Interviewer: The target is archaeal 6,7-dimethyl-8-ribityllumazine synthase: MRARIGVVVSELNSRVTERMLGSLLDQADRLKVEIRRVCKVPGLLDAPLVVKELLKMDEIDAVIVLGSIVKETSLEDYIFNQVISKLIDLSLHYEKPVSFGISGPGIYWSEGLSSLGAEEYAKMSLEAALNNLNLLGELRGR

The starting minibinder is: MSKEDILIEKIIEEGVYFAKSDPEFAKAFLNNQTAVLYGLKLAKEGDEKAKEIVRKLLEEIIEKAENEEAKSKFKELLEILN

Computed backbone of the complex, before any changes:
């Protein structure tokens, strides 16, 4: 069965997040994965509600959230942690993967990943969504 | 509160924390986190096969981690599951 993916893209730092979306769409085409919906939101704090609506749709198997964090401050870290925690809660509630392609200071950011561009984080988020769908199938006895 | 509920909360907290500074941990965590958390929900209901799958996925995350603190914390979490 072909996976059907919903994408939520933050418009904060849209120059970067549009490139992330482009990279994700190209990767999905190569992997023959259907991007069923693309929703744009003003910022990451706006993502959980839209992600919830996508997860409620029977035709959506997983959701990917794309975003870029511009500054590395304690406030941005706090906001990121809260958004991620909420998105994971939603994933568990609706029993569908929610993957994160969010670049910037403090997320997947280390000296080993510092050479990766935002586009690579977007590709990784798609791979993670597909891997979790396969693992969920295994857990459900498929 | 069950041990699986406690594990779910702790795995989210520690996973997000270590993912910020350990790229191999981050890759392993992101690739497996939905299955680990969902498998714990099934294990709470008595699903022993799901419990075994969760154990193996946590072991993979521990193996891939490069940060020794991350390894240590997730080994502690694995012991709670056992």
């Amino acid at each position: 069965m072909r996976a059907r993916i919903g994408v939520v893209v933050s418009e904060l730092n849209s120059r970067v997040t549009e490139r992330m979306l482009g990279s994700l769409l190209d990767q999905a085409d190569r992997l023959k994965v259907e991007i069923r919906r693309v929703c744009k939101v003003p910022g990451l704090l706006d993502a959980p509600l839209v992600v919830k609506e996508l997860l409620k749709m029977d035709e959506i198997d997983a959701v990917i959230v794309l975003g870029s964090i511009v500054k590395e401050t304690s406030l941005e870290d706090y906001i990121f942690n809260q958004v991620i925690s909420k998105l994971i809660d939603l994933s568990l509630h609706y029993e569908k993967p929610v993957s994160f392609g969010i670049s910037g200071p403090g997320i997947y950011w280390s000296e080993g990943l510092s050479s990766l561009g935002a586009e690579e984080y977007a590709k990784m988020s798609l791979e993670a969504a597909l891997n979790n769908l396969n693992l969920l199938g295994e857990l459900r006895g498929r | 509160m069950s041990k699986e509920d406690i594990l779910i909360e702790k795995i989210i907290e520690e996973g997000v924390y270590f993912a910020k500074s350990d790229p191999e941990f981050a890759k392993a965590f992101l690739n497996n986190q939905t299955a680990v958390l969902y498998g714990l929900k099934l294990a709470k209901e008595g699903d022993e096969k799901a419990k075994e799958i969760v154990r193996k996925l946590l072991e993979e995350i521990i193996e891939k981690a490069e940060n020794e603190e991350a390894k240590s914390k997730f080994k502690e979490l694995l012991e709670i599951l056992n």

Designer: Every structure and every gain, loss or tie discussed here is computed, not measured.

Interviewer: The first step is I12V, in the binder's first helix, where isoleucine rests against target I88. What happens?

Designer: Predicted binding is about the same, so the parent, the best design so far, keeps isoleucine. Valine still reaches I88, which may make the extra carbon dispensable, although binder L30 loses contact with target F100.

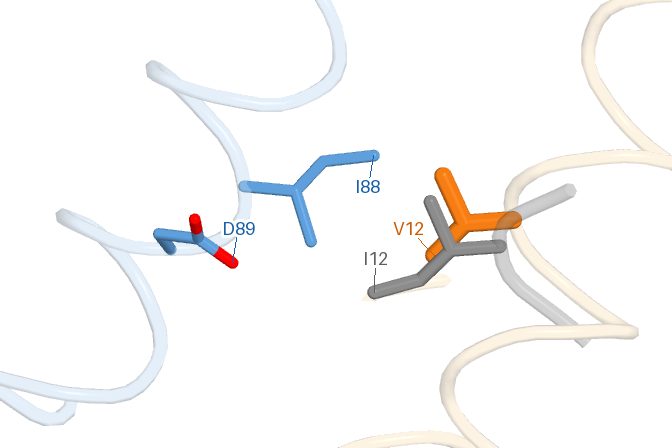
I12V beside target I88 and D89, with the old side chain gray, the new one orange and target residues blue. Only one of the repeated predictions is pictured each time, with dashes for its possible hydrogen bonds; the discussion ignores those that don't recur across predictions.

Interviewer: In helix 2, binder T34 sits against target P97, N132 and L136, with a backbone hydrogen bond to N132. What does T34Y do?

Designer: It is predicted to bind more weakly. No reliable bound arrangement emerges, but I suspect the ring is too bulky for the space threonine occupies.

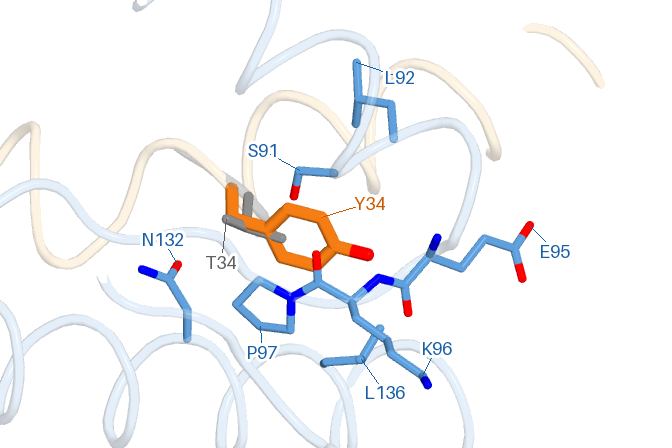
T34Y with target residues including P97, N132 and L136.

Interviewer: Next door, binder A35 touches target L135 and hydrogen-bonds to N132 through its backbone. How about A35L?

Designer: That variant is predicted to bind much more weakly, and its placement is uncertain. Alanine probably allows a close approach between helices that leucine obstructs.

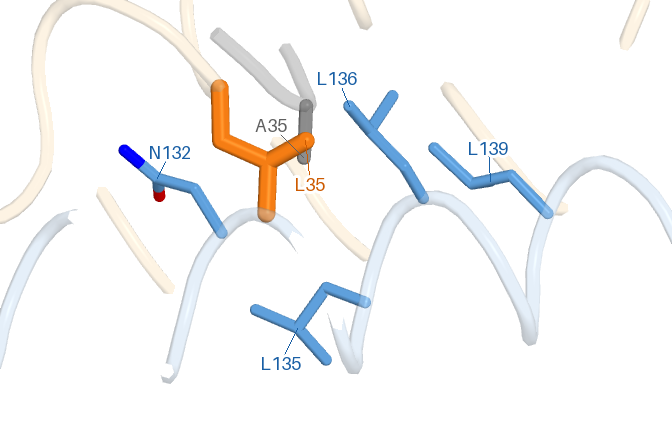
A35L with target N132, L135, L136 and L139.

Interviewer: Binder K41, in helix 2, lies against target L92, hydrogen-bonds to its backbone and forms a salt bridge with E95. And K41G?

Designer: The prediction is weaker binding. Glycine makes no lasting target contact. Losing those interactions is the likely cause, and glycine may also loosen the helix.

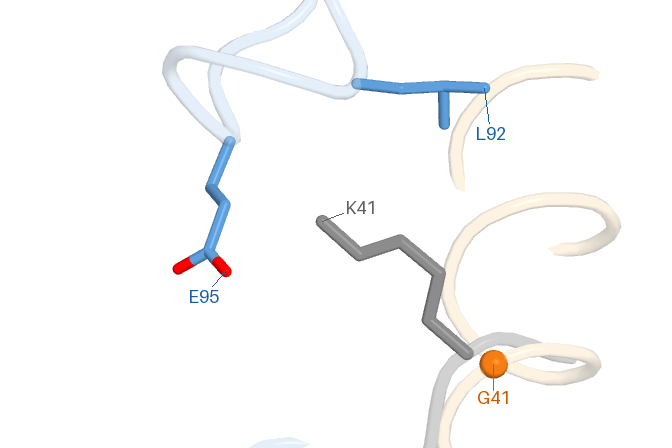
K41G with target L92 and E95.

Interviewer: On the same binder helix, G39 only grazes target L139. What comes of G39L?

Designer: It is expected to bind far more weakly. Without a trustworthy pose, the contacts cannot say why. Perhaps leucine crowds the interface or the binder's own fold.

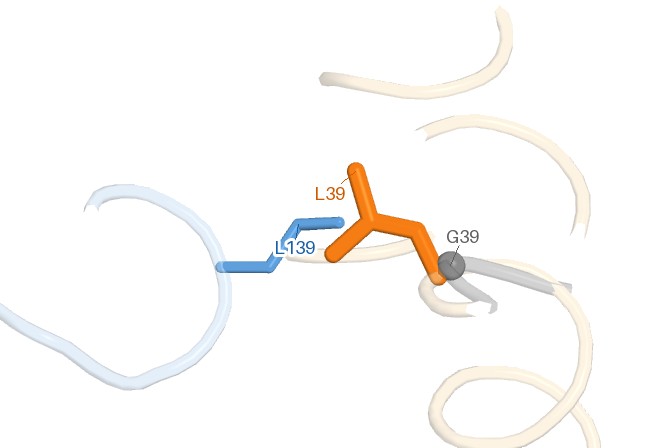
G39L laid onto the parent's pose, beside target L139.

Interviewer: Binder Y38 spreads across target E95, L136, L139 and R140. What about Y38H?

Designer: This replacement is predicted to bind more weakly, with no dependable picture of the complex. The smaller, more polar ring may cover those leucines less well.

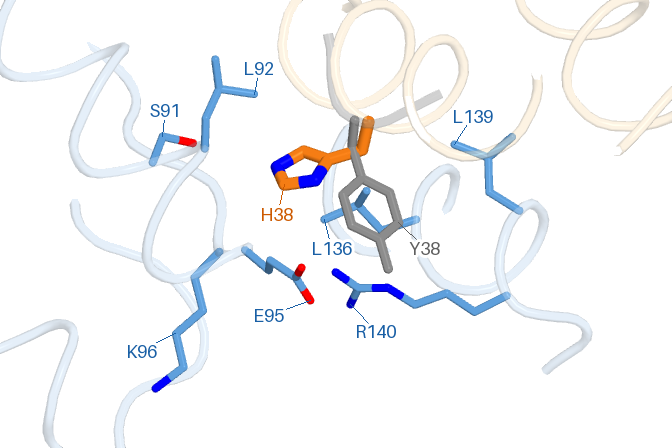
Y38H with target residues including E95, L136, L139 and R140.

Interviewer: In helix 3, binder L57 meets target L135. How does L57F fare?

Designer: Weaker binding is predicted, and the new contacts are unresolved. Both side chains are hydrophobic, so shape may matter here, with a flat ring fitting less well than branched leucine.

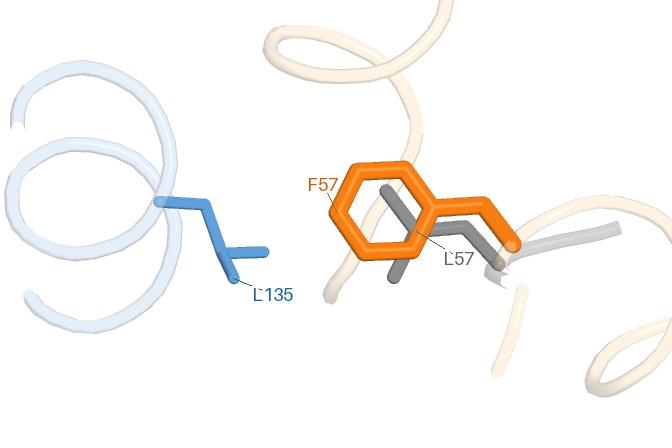
L57F beside target L135.

Interviewer: Back in helix 2, binder N31 makes backbone hydrogen bonds to target N131 and N132. What follows from N31V?

Designer: The design is predicted to bind more weakly and cannot be placed with confidence. Valine has the same backbone groups, but it is nonpolar and branches close to the backbone, which could disturb this polar patch.

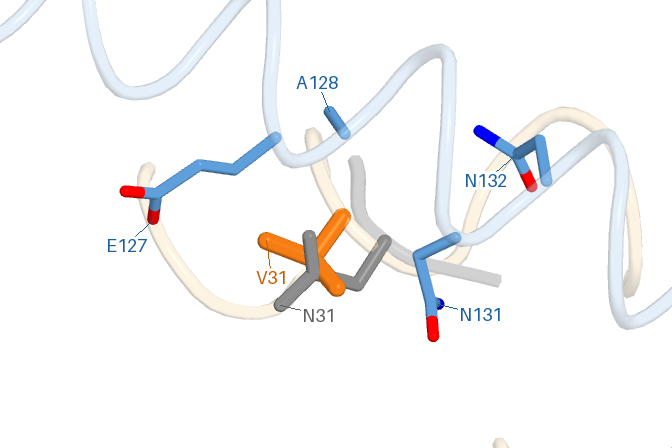
N31V with target E127, A128, N131 and N132.

Interviewer: Binder I53, in helix 3, leans on target E138 and L139. And I53N?

Designer: Binding is computed to be much weaker. The geometry is uncertain, but asparagine plausibly removes hydrophobic cover from L139 and leaves an amide without partners.

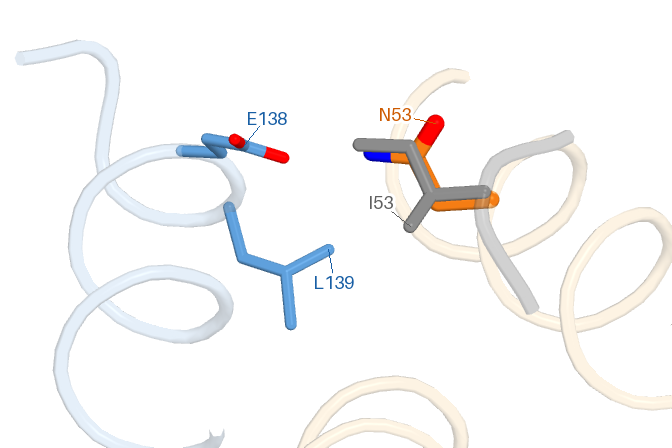
I53N with target E138 and L139.

Interviewer: T34Q returns to the binder threonine against target P97, N132 and L136. What is the result?

Designer: It is predicted to bind far more weakly, again without a settled pose. Glutamine is smaller than tyrosine yet costs more, so bulk alone is no explanation. Threonine's short, branched shape may be what fits.

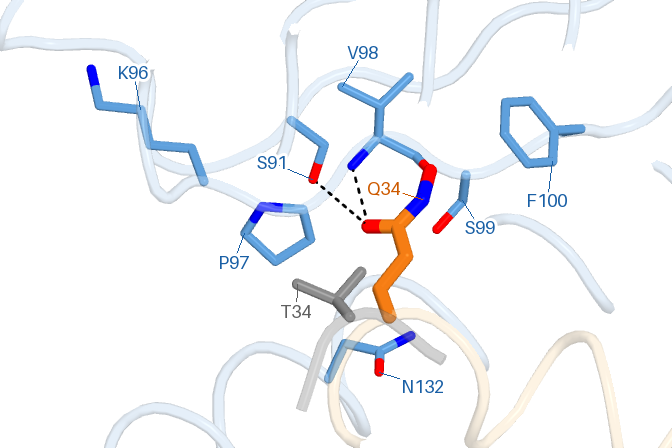
T34Q with target residues including P97, V98 and N132.

Interviewer: Binder N32, in helix 2, just brushes target N131, N132 and L135. What does N32Y do?

Designer: It is predicted to bind more tightly and replaces the starting design as the parent. Tyrosine settles against L135, probably burying more of that hydrophobic side chain than asparagine can.

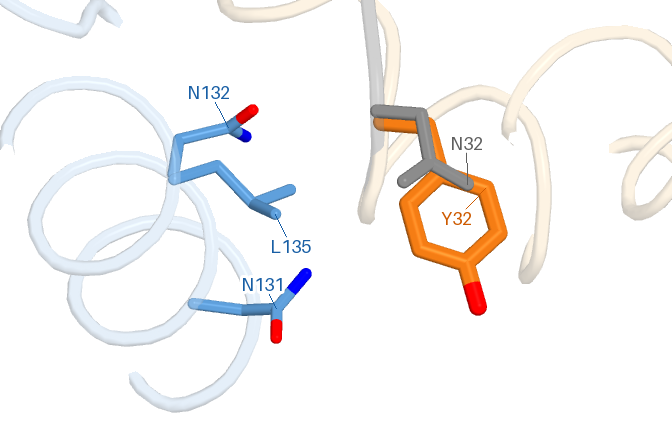
N32Y with target N131, N132 and L135.

Interviewer: In this parent, binder T34 still contacts target P97, N132 and L136. How about T34M?

Designer: Much weaker binding is predicted, with no convincing bound position. Aromatic, polar and flexible hydrophobic replacements all lose here, suggesting little room for anything longer than threonine.

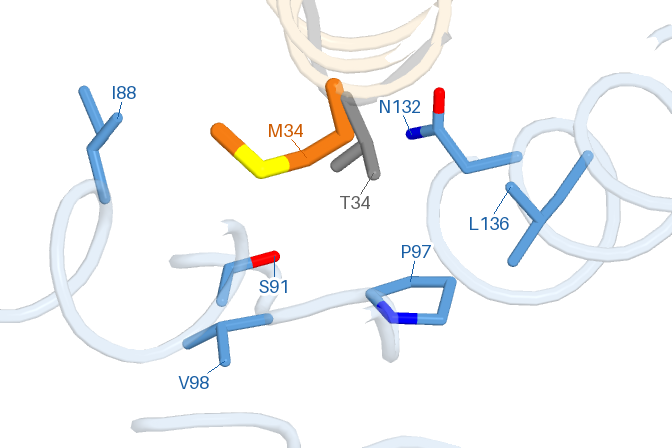
T34M with target residues including P97, N132 and L136.

Interviewer: Now Y38H comes on top of N32Y, with binder Y38 touching target E95, L136 and L139. What happens?

Designer: It is again predicted to bind more weakly. Histidine hydrogen-bonds to target S91, including its backbone, and contacts L92, E95 and L136, but misses L139. Binder L37 also leaves target L92, and binder K41 loses its salt bridge. The new hydrogen bonds apparently do not repay those losses.

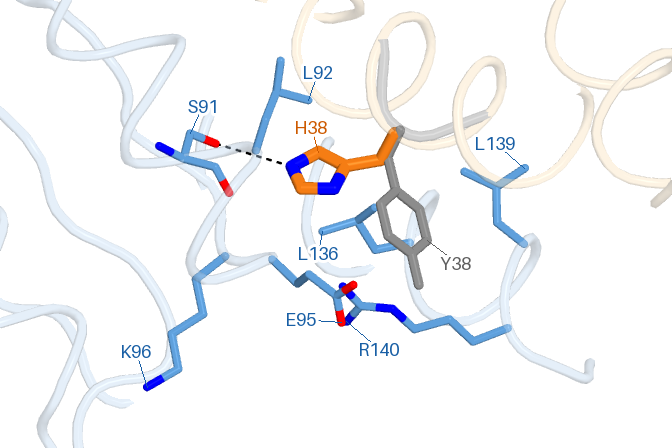
Y38H with target residues including S91, L92, E95 and L139.

Interviewer: Binder L30, in helix 2, nestles against target F100 and A128, with a backbone hydrogen bond to N132. What about L30N?

Designer: This one is predicted to bind much more tightly and becomes the parent. Asparagine keeps those contacts and adds a hydrogen bond to the backbone of F100, in a target strand. I infer that it satisfies a polar group that leucine could only cover.

Elsewhere, binder I12, V16 and F29 gain contacts with target S85, N81 and I88, respectively, while binder K41 loses its hydrogen bond to target L92. A shift in seating may therefore contribute.

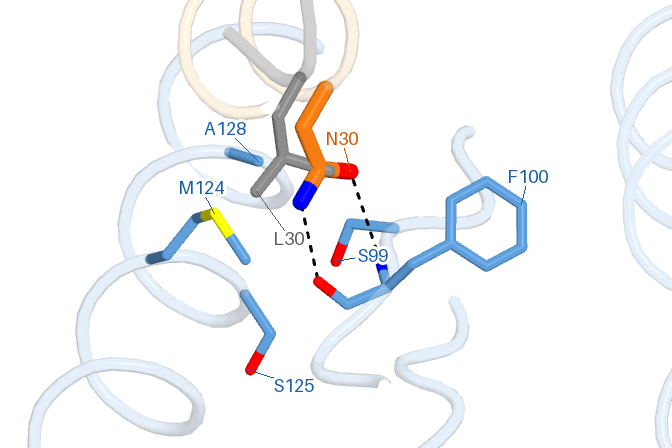
L30N with target residues including S99, F100 and A128.

Interviewer: Binder A19, in helix 1, has no consistent target contact in this parent. And A19M?

Designer: Tighter binding is predicted, so methionine is carried forward. It only skims target I84, F100 and L113, which hardly explains the gain. However, binder K20 gains a backbone-to-backbone hydrogen bond with target S110, and binder P23 now meets target G112 and L113, so the benefit may be indirect.

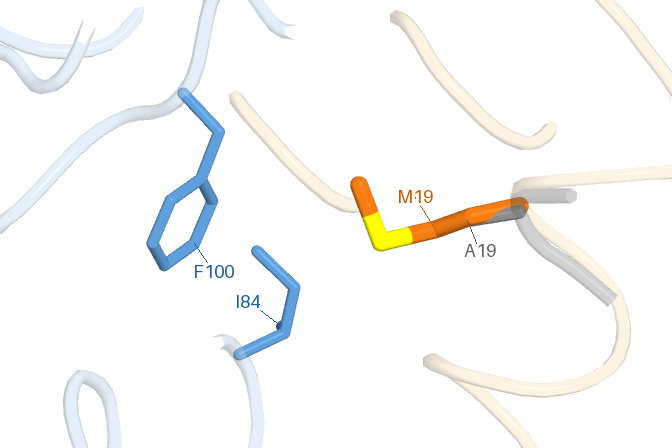
A19M with target I84 and F100.

Interviewer: Binder D22, in the loop before helix 2, lightly touches target S110 and L113. How does D22P fare?

Designer: It is predicted to bind far more weakly, so aspartate stays. Proline just grazes target Y108. Binder K20 loses its hydrogen bonds to target N81 and S110, and binder I8 comes away from target L92. Proline's rigid backbone probably reshapes the loop and displaces helix 1.

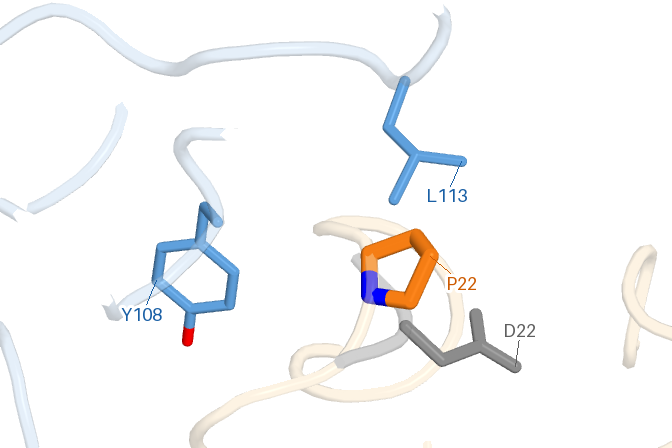
D22P with target Y108 and L113.

Interviewer: Which design comes out best overall?

Designer: L30N/N32Y/A19M, which has a confidently modelled interface and is predicted to bind much more tightly than the start: MSKEDILIEKIIEEGVYFMKSDPEFAKAFNNYQTAVLYGLKLAKEGDEKAKEIVRKLLEEIIEKAENEEAKSKFKELLEILN

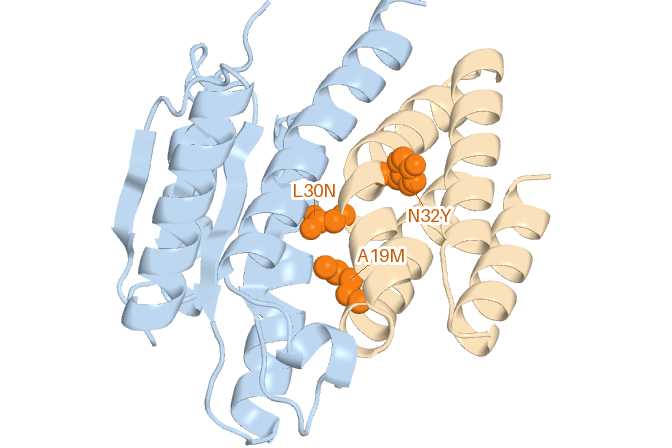
The final complex, with the target pale blue, the binder pale orange and the A19M/L30N/N32Y side chains as orange spheres.

Interviewer: What does this target want from a binder?

Designer: The predictions favor an interface centred on binder helix 2. It needs an amide at position 30 to reach the backbone of target F100, with binder N31 and the compact T34 and A35 gathered around target N132. Binder Y32 covers target L135, binder Y38 spans target L136 and L139, and the positive charge of binder K41 pairs with target E95.

On the flanks, they favor aliphatic binder I53 and L57 against target L139 and L135, methionine at binder position 19, and a loop that lets binder K20 reach target N81 and S110.

In the binder, they argue against larger side chains at 34, 35 and 39, proline at 22, valine at 31, histidine at 38, glycine at 41, asparagine at 53 and phenylalanine at 57. A new hydrogen bond appears to pay when the packing around it survives.